The target was a bacterial DUF1499 domain-containing protein.

Target sequence: MIFAGKRPNSLGVRDGKLASCPKSPNCVSSQSTDAVHKITPLTYTSTPEQALADIKSVIQSLPRTKIITESNDYLYAEFKSALMGFVDDVEFYVDRNANVIHVRSASRLGQSDLGVNRQRVETIRTKLNEIQQNRR

The starting design was a 64-residue minibinder with two helices: DNEEEKKKKKKKMIFILKAEIKKLIDVIIFLKSEGSPEAKEMIKITKAFLMIFIKELKKVEKEL

In silico complex, binder last:
């Protein structure tokens, strides 16, 4: 599909870091420091393994998602847009030293995303917090 | 109430259309820089979708 774009080779964790965002604003990362790309990492009250499992459950409750990679400290999913099937790649990485889950959400194509990647991460944060609140 | 839910649905559709429209415009700009016959054909297809979504966006905004 031409609108899906090519899955980037930069996905994954290297030396404790997710890939940096490109210059285009259609990317957010909790490991970025600039105002365009930065976003707060996810926090959790459970074990980090349970937090990743809860994130997976949140993603599976959202439309047009596919879990691609899953491990003890890393989760990667594809999100497709509603009409044309544009793909965003969303990654989560557990930082045990900081006790947070780092996140990157980036569009494959285009320049501006009108805040879609940021909105997605905040939706996931809200739903994760709800799951963890209900467990206590 | 029912009217408030209809407004919420329309606002969600407006956001979806705007985001898709923006990505279609970005694709057209990229394809224009390519210049190949295949890119020219894809520009026509992409413009057709763009026109449909712009028309739908205007319709939904007018109903809001």

The site centred on a hydrophobic patch formed by the target's Phe3, Leu83, Met84 and Phe86. Beside it lay Ser81, Asp88 and Ser107, and a loop from Leu109 to Leu114 leading toward Val116. All structures and outcomes here were computed predictions, untested by experiment. Each design was built from and compared with the best so far, called the incumbent.

The first design was F15H+E20D+I25K, all in the binder's first helix. Phe15 had rested on target Val116, while Ile25 had no steady partner. Glu20 had hydrogen-bonded to target Ser81 and the backbone of Ala82, Leu83 and Met84. Once these mutations were made, the binder was predicted to grip far more loosely than the incumbent. No reliable binding arrangement emerged. Aspartate may have been too short to reach the loop, but its effect was not isolated.

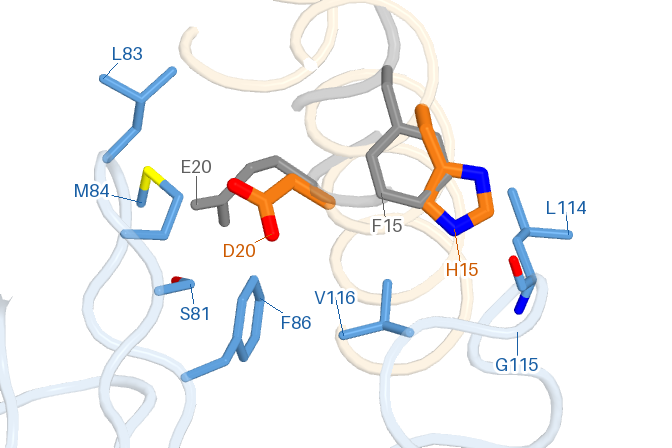
E20D and F15H near target Ser81, Leu83, Met84 and Val116, with old side chains gray, new ones orange and target residues blue. Dashes in these pictures mark polar contacts in a single prediction; the discussion ignores those that don't recur across predictions.

V27M lengthened a first-helix side chain that had touched target Phe3 and Phe86. The model indicated a probable impairment. Methionine kept only Phe3, suggesting that compact valine fitted better against both rings.

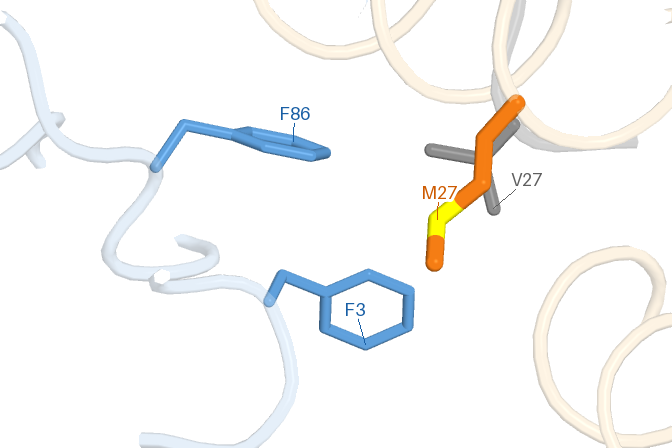
V27M beside target Phe3 and Phe86.

K23L replaced a first-helix lysine that had lain against target Phe86 and hydrogen-bonded to Ser107. Predicted affinity was diminished versus the incumbent. Leucine preserved the packing but could not form the hydrogen bond, a likely source of the loss.

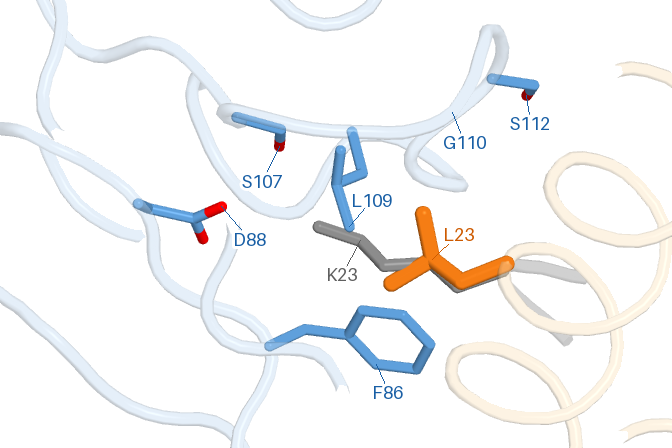
K23L among target Phe86, Asp88 and Ser107.

L17A+L24M+I29K also altered the first helix. Leu17 had touched target Leu83, Leu24 had met Phe3, Met84 and Phe86, and Ile29 had no lasting contact. The predicted outcome was a large loss of affinity. Ala17 only grazed Leu83 and Met24 lost Phe3, although binder Glu20 gained packing against Ser81 and Phe86. Poorer coverage of the hydrophobic patch was a plausible cause.

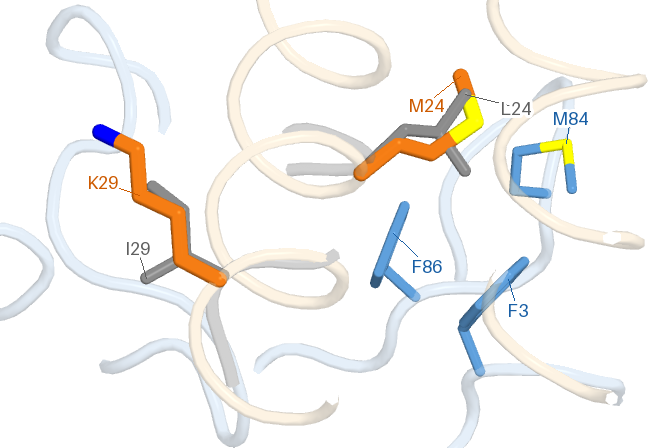
L24M and I29K with target Phe3, Met84 and Phe86.

In K18V+E20W+F53M, binder Lys18 had brushed target Leu114, Glu20 had bonded to Ser81 and the adjoining loop, and second-helix Phe53 had covered Leu83 and Met84. What followed for modelled binding was severe impairment. The binder could not be placed with confidence. Tryptophan lacked the carboxylate that had accepted hydrogen bonds from the loop, which probably contributed.

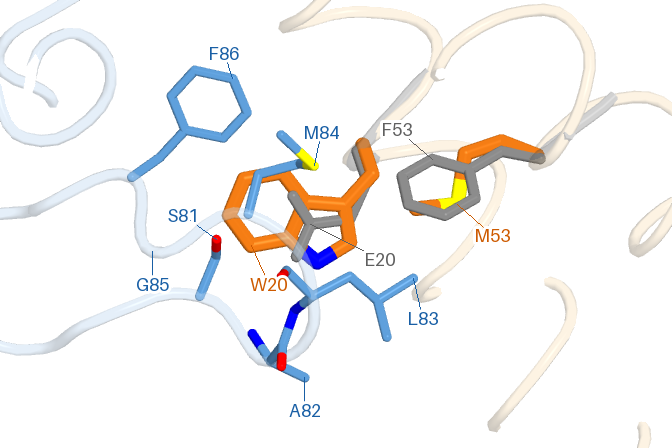
E20W and F53M, overlaid on the earlier design's pose, near target Ser81, Leu83 and Met84.

F15V+K23R+F49R changed the binder's Phe15, which had touched target Val116, its Lys23, which had engaged Phe86 and Ser107, and its second-helix Phe49, which had leaned on Met84. Compared with the incumbent, this design was predicted to reduce affinity greatly. No dependable complex was found. Placing a charge against the hydrophobic patch at position 49 was one possible cause.

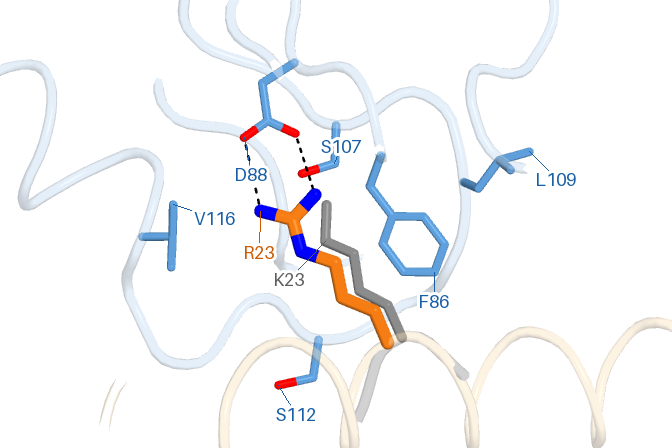
K23R near target Phe86, Asp88 and Ser107.

A19V+E20D+A48G shortened the binder's loop-binding Glu20 and replaced two alanines. Ala19 had lightly touched target Leu114 and Val116, and second-helix Ala48 had no regular partner. With these mutations, the binder was expected to hold the target far more loosely. Its position became uncertain. Aspartate's short reach was again suspect, though glycine could also have destabilized the helix.

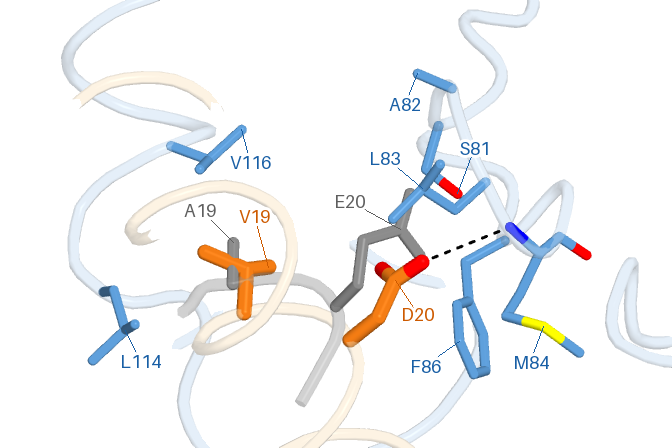
E20D and A19V with target Ser81, Leu83, Leu114 and Val116.

A19E+E20D+L24M combined the same shortening with changes to binder Ala19, near target Leu114 and Val116, and Leu24, on the hydrophobic patch. The computed verdict was a probable major impairment, without a trustworthy pose. Every design replacing Glu20 had fared very poorly, although none had changed it alone.

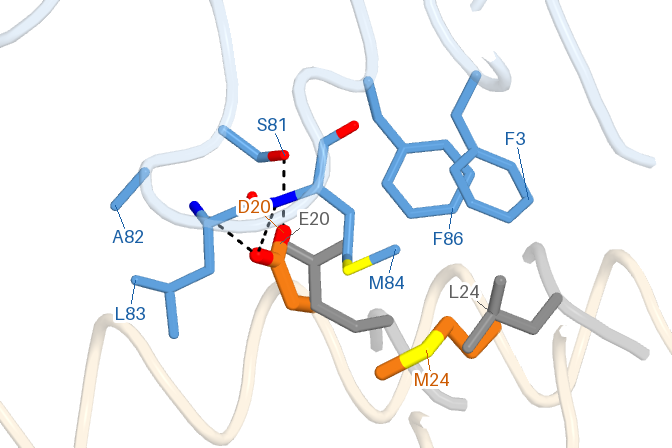
E20D and L24M against target Phe3, Ser81, Met84 and Phe86.

I16K placed a charge where first-helix Ile16 had nestled against target Ala82 and Leu83. Predicted affinity fell far below the incumbent's, and no convincing docking remained. Because this mutation stood alone, it suggested that this edge of the loop needed a nonpolar partner.

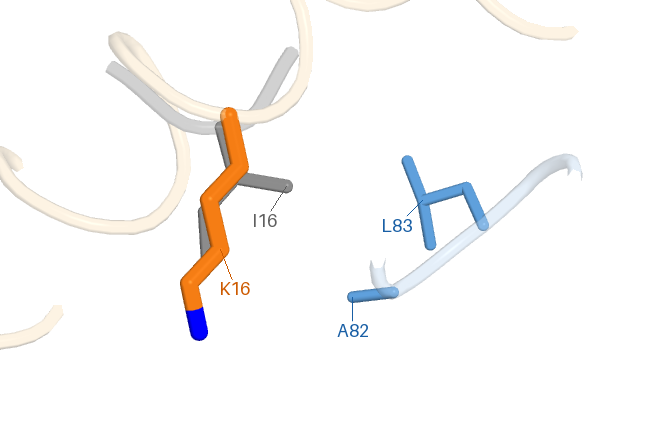
I16K beside target Ala82 and Leu83.

L31N put a polar residue at a first-helix position with no consistent target contact. The predicted outcome was a gain of affinity, and this design became the incumbent. Asn31 also stayed clear of the target. Elsewhere, binder Met42 picked up target Phe3 while binder Leu24 lost Met84. The helices may have settled differently, but the contacts did not clearly explain the gain.

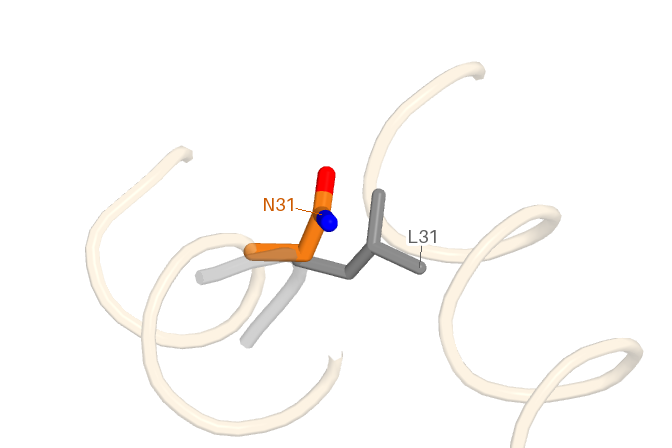
L31N, with no target residue near enough to draw.

D26E lengthened a first-helix aspartate that had sat against target Gly110 and Gln111 and hydrogen-bonded to the backbone of Gln111 and Ser112. The consequence for modelled binding was impairment. Yet Glu26 kept those interactions and added a hydrogen bond to Ser112, and binder Leu24 regained Met84. The contacts left the loss unexplained, though immobilizing a more flexible side chain may have carried a cost.

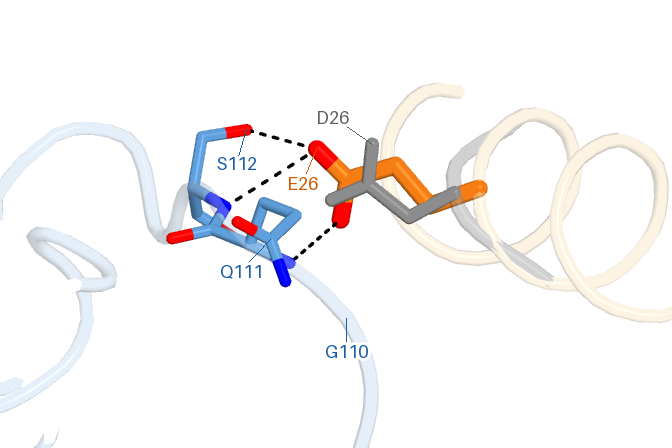
D26E alongside target Gly110, Gln111 and Ser112.

D1Q+K22Q+F30A changed the binder's N-terminus and first helix. Of the old residues, only Lys22 had steadily touched the target, at Ser112 and Leu114. Compared with the incumbent, the design was predicted to enhance affinity, and all three mutations were carried forward. Gln22 kept the same partners and the others gained none, so neither the cause nor the responsible mutation was evident.

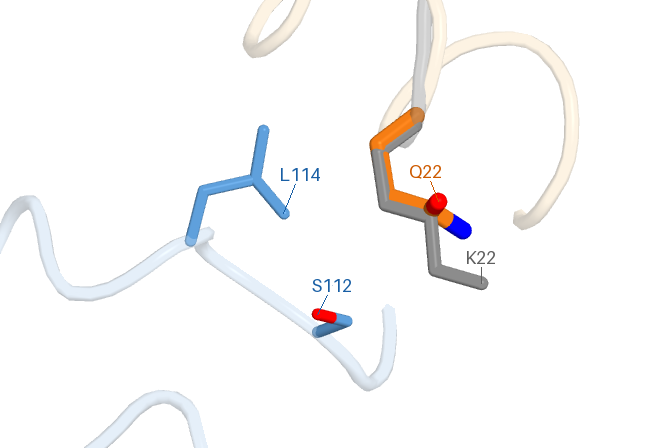
K22Q beside target Ser112 and Leu114.

F15Q+I16Q+F49L replaced binder residues that had contacted target Val116, Leu83 and Met84, respectively. Once it was made, the predicted grip was far looser than the incumbent's. Gln15 disengaged, and Gln16 merely skimmed target Arg64 and Ala82. Leu49 reached both Phe3 and Met84, but binder Met42 and Thr46 lost Phe3. As with I16K, polar side chains seemed poor substitutes for hydrophobic ones on this part of the first helix.

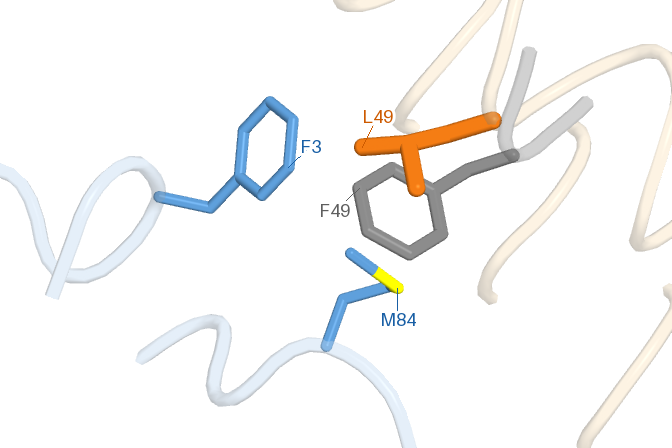
F49L with target Phe3 and Met84.

A19Y+K23V+V27W remodelled successive turns of the first helix. Ala19 had grazed target Leu114 and Val116, and Val27 had met Phe3 and Phe86. Lys23 had engaged Phe86 and Ser107 and, in this incumbent, formed a salt bridge with Asp88. The prediction was a probable wash, so the incumbent stayed. Tyr19 lay against target Asp113 and Val116, Val23 against Phe86 and Leu109, and Trp27 against Phe3 alone. New packing, including that of binder Phe15 on Leu114, may have offset the lost polar interactions.

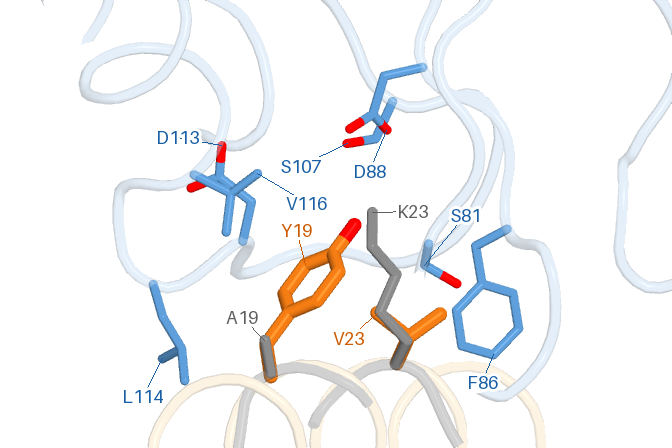
K23V and A19Y among target Phe86, Asp88, Asp113 and Val116.

K8A+F15K+I16A altered the binder's Lys8, which had no stable partner, along with Phe15 and Ile16, which had rested on target Val116 and Leu83. Computed affinity was sharply diminished. None of the new residues held a target contact, binder Lys23 lost its bond to Ser107, and binder Met42 left Phe3. Removal of the hydrophobic pair was the likeliest explanation.

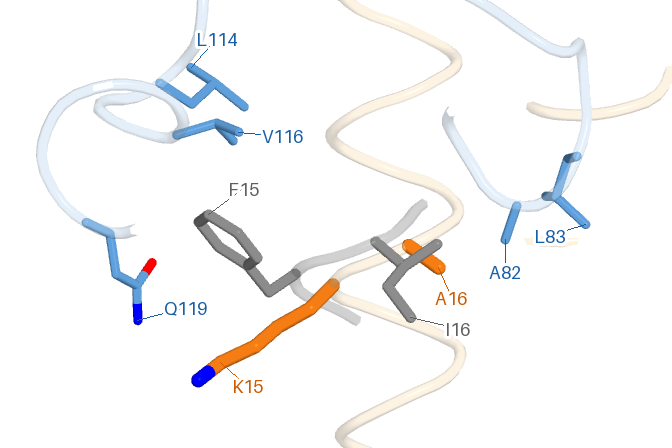
F15K and I16A near target Ala82, Leu83 and Val116.

In K7R+F53L+E56R, binder Phe53 had covered target Leu83 and Met84, whereas first-helix Lys7 and second-helix Glu56 had no persistent contacts. The predicted outcome was a gain of affinity, making this the incumbent. Leu53 kept both partners, Arg56 brushed Leu83, and binder Glu20 gained packing on Ser81. Binder Gln22 lost Leu114, and Met42 lost Phe3. The smaller leucine may have let the loop seat better, but no mutation could be credited individually.

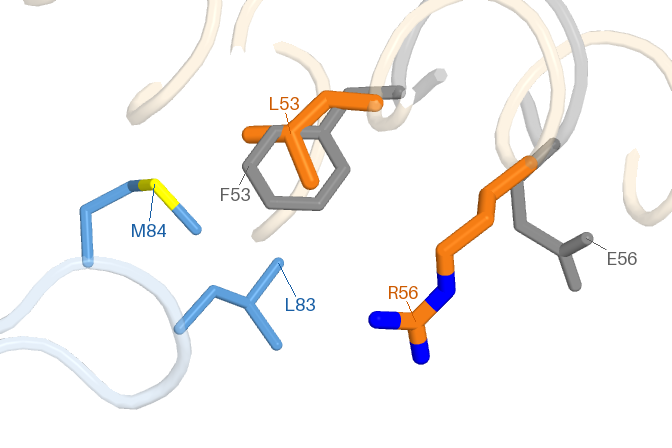
F53L and E56R beside target Leu83 and Met84.

A19E+L24I+F49V changed binder Ala19, by then resting on target Leu114, together with Leu24, on Phe3, Met84 and Phe86, and Phe49, on Phe3 and Met84. Relative to the incumbent, it was predicted to reduce affinity. Glu19 touched Leu114 and Val116, but Ile24 and Val49 both lost Phe3. Binder Val27 also lost Phe86, and Leu53 lost Leu83. The new beta-branched side chains probably covered the patch less fully.

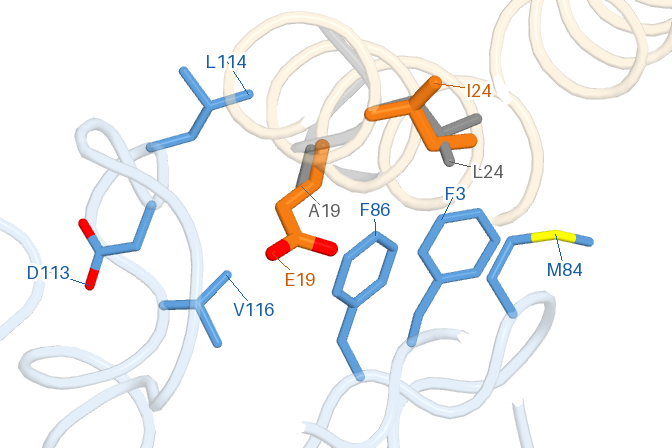
L24I and A19E with target Phe3, Met84, Phe86 and Leu114.

The best design overall was therefore D1Q+K7R+K22Q+F30A+L31N+F53L+E56R. It had a confidently modelled interface and was predicted to bind far better than the starting design.

Final sequence: QNEEEKRKKKKKMIFILKAEIQKLIDVIIANKSEGSPEAKEMIKITKAFLMILIKRLKKVEKEL

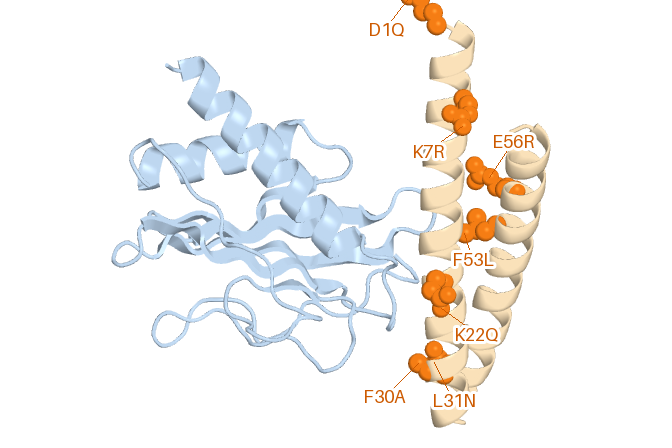
The whole final complex, with the target pale blue, the binder pale orange and side chains that differ from the start as orange spheres.

Taken together, the predictions favored hydrophobic coverage flanked by well-placed polar groups. Binder Ile16, Leu17 and Leu53 covered target Leu83, while Leu24, Val27, Thr46 and Phe49 shared the surface of Phe3, Met84 and Phe86. Binder Phe15 covered Leu114 and Val116. The preferred polar residues were glutamate at 20 for target Ser81 and the adjoining backbone, lysine at 23 for Asp88 and Ser107, and aspartate at 26 for the backbone of Gln111 and Ser112.

As single mutations, lysine at 16, leucine at 23, glutamate at 26 and methionine at 27 were disfavored, although positions 23 and 27 tolerated other replacements made together with Tyr19. Combined mutations argued, less directly, against replacing Glu20, making position 15 polar, or thinning the packing at 17, 24 and 49. The predicted gains came from designs that preserved the central contacts and changed residues at or beyond the rim of the interface.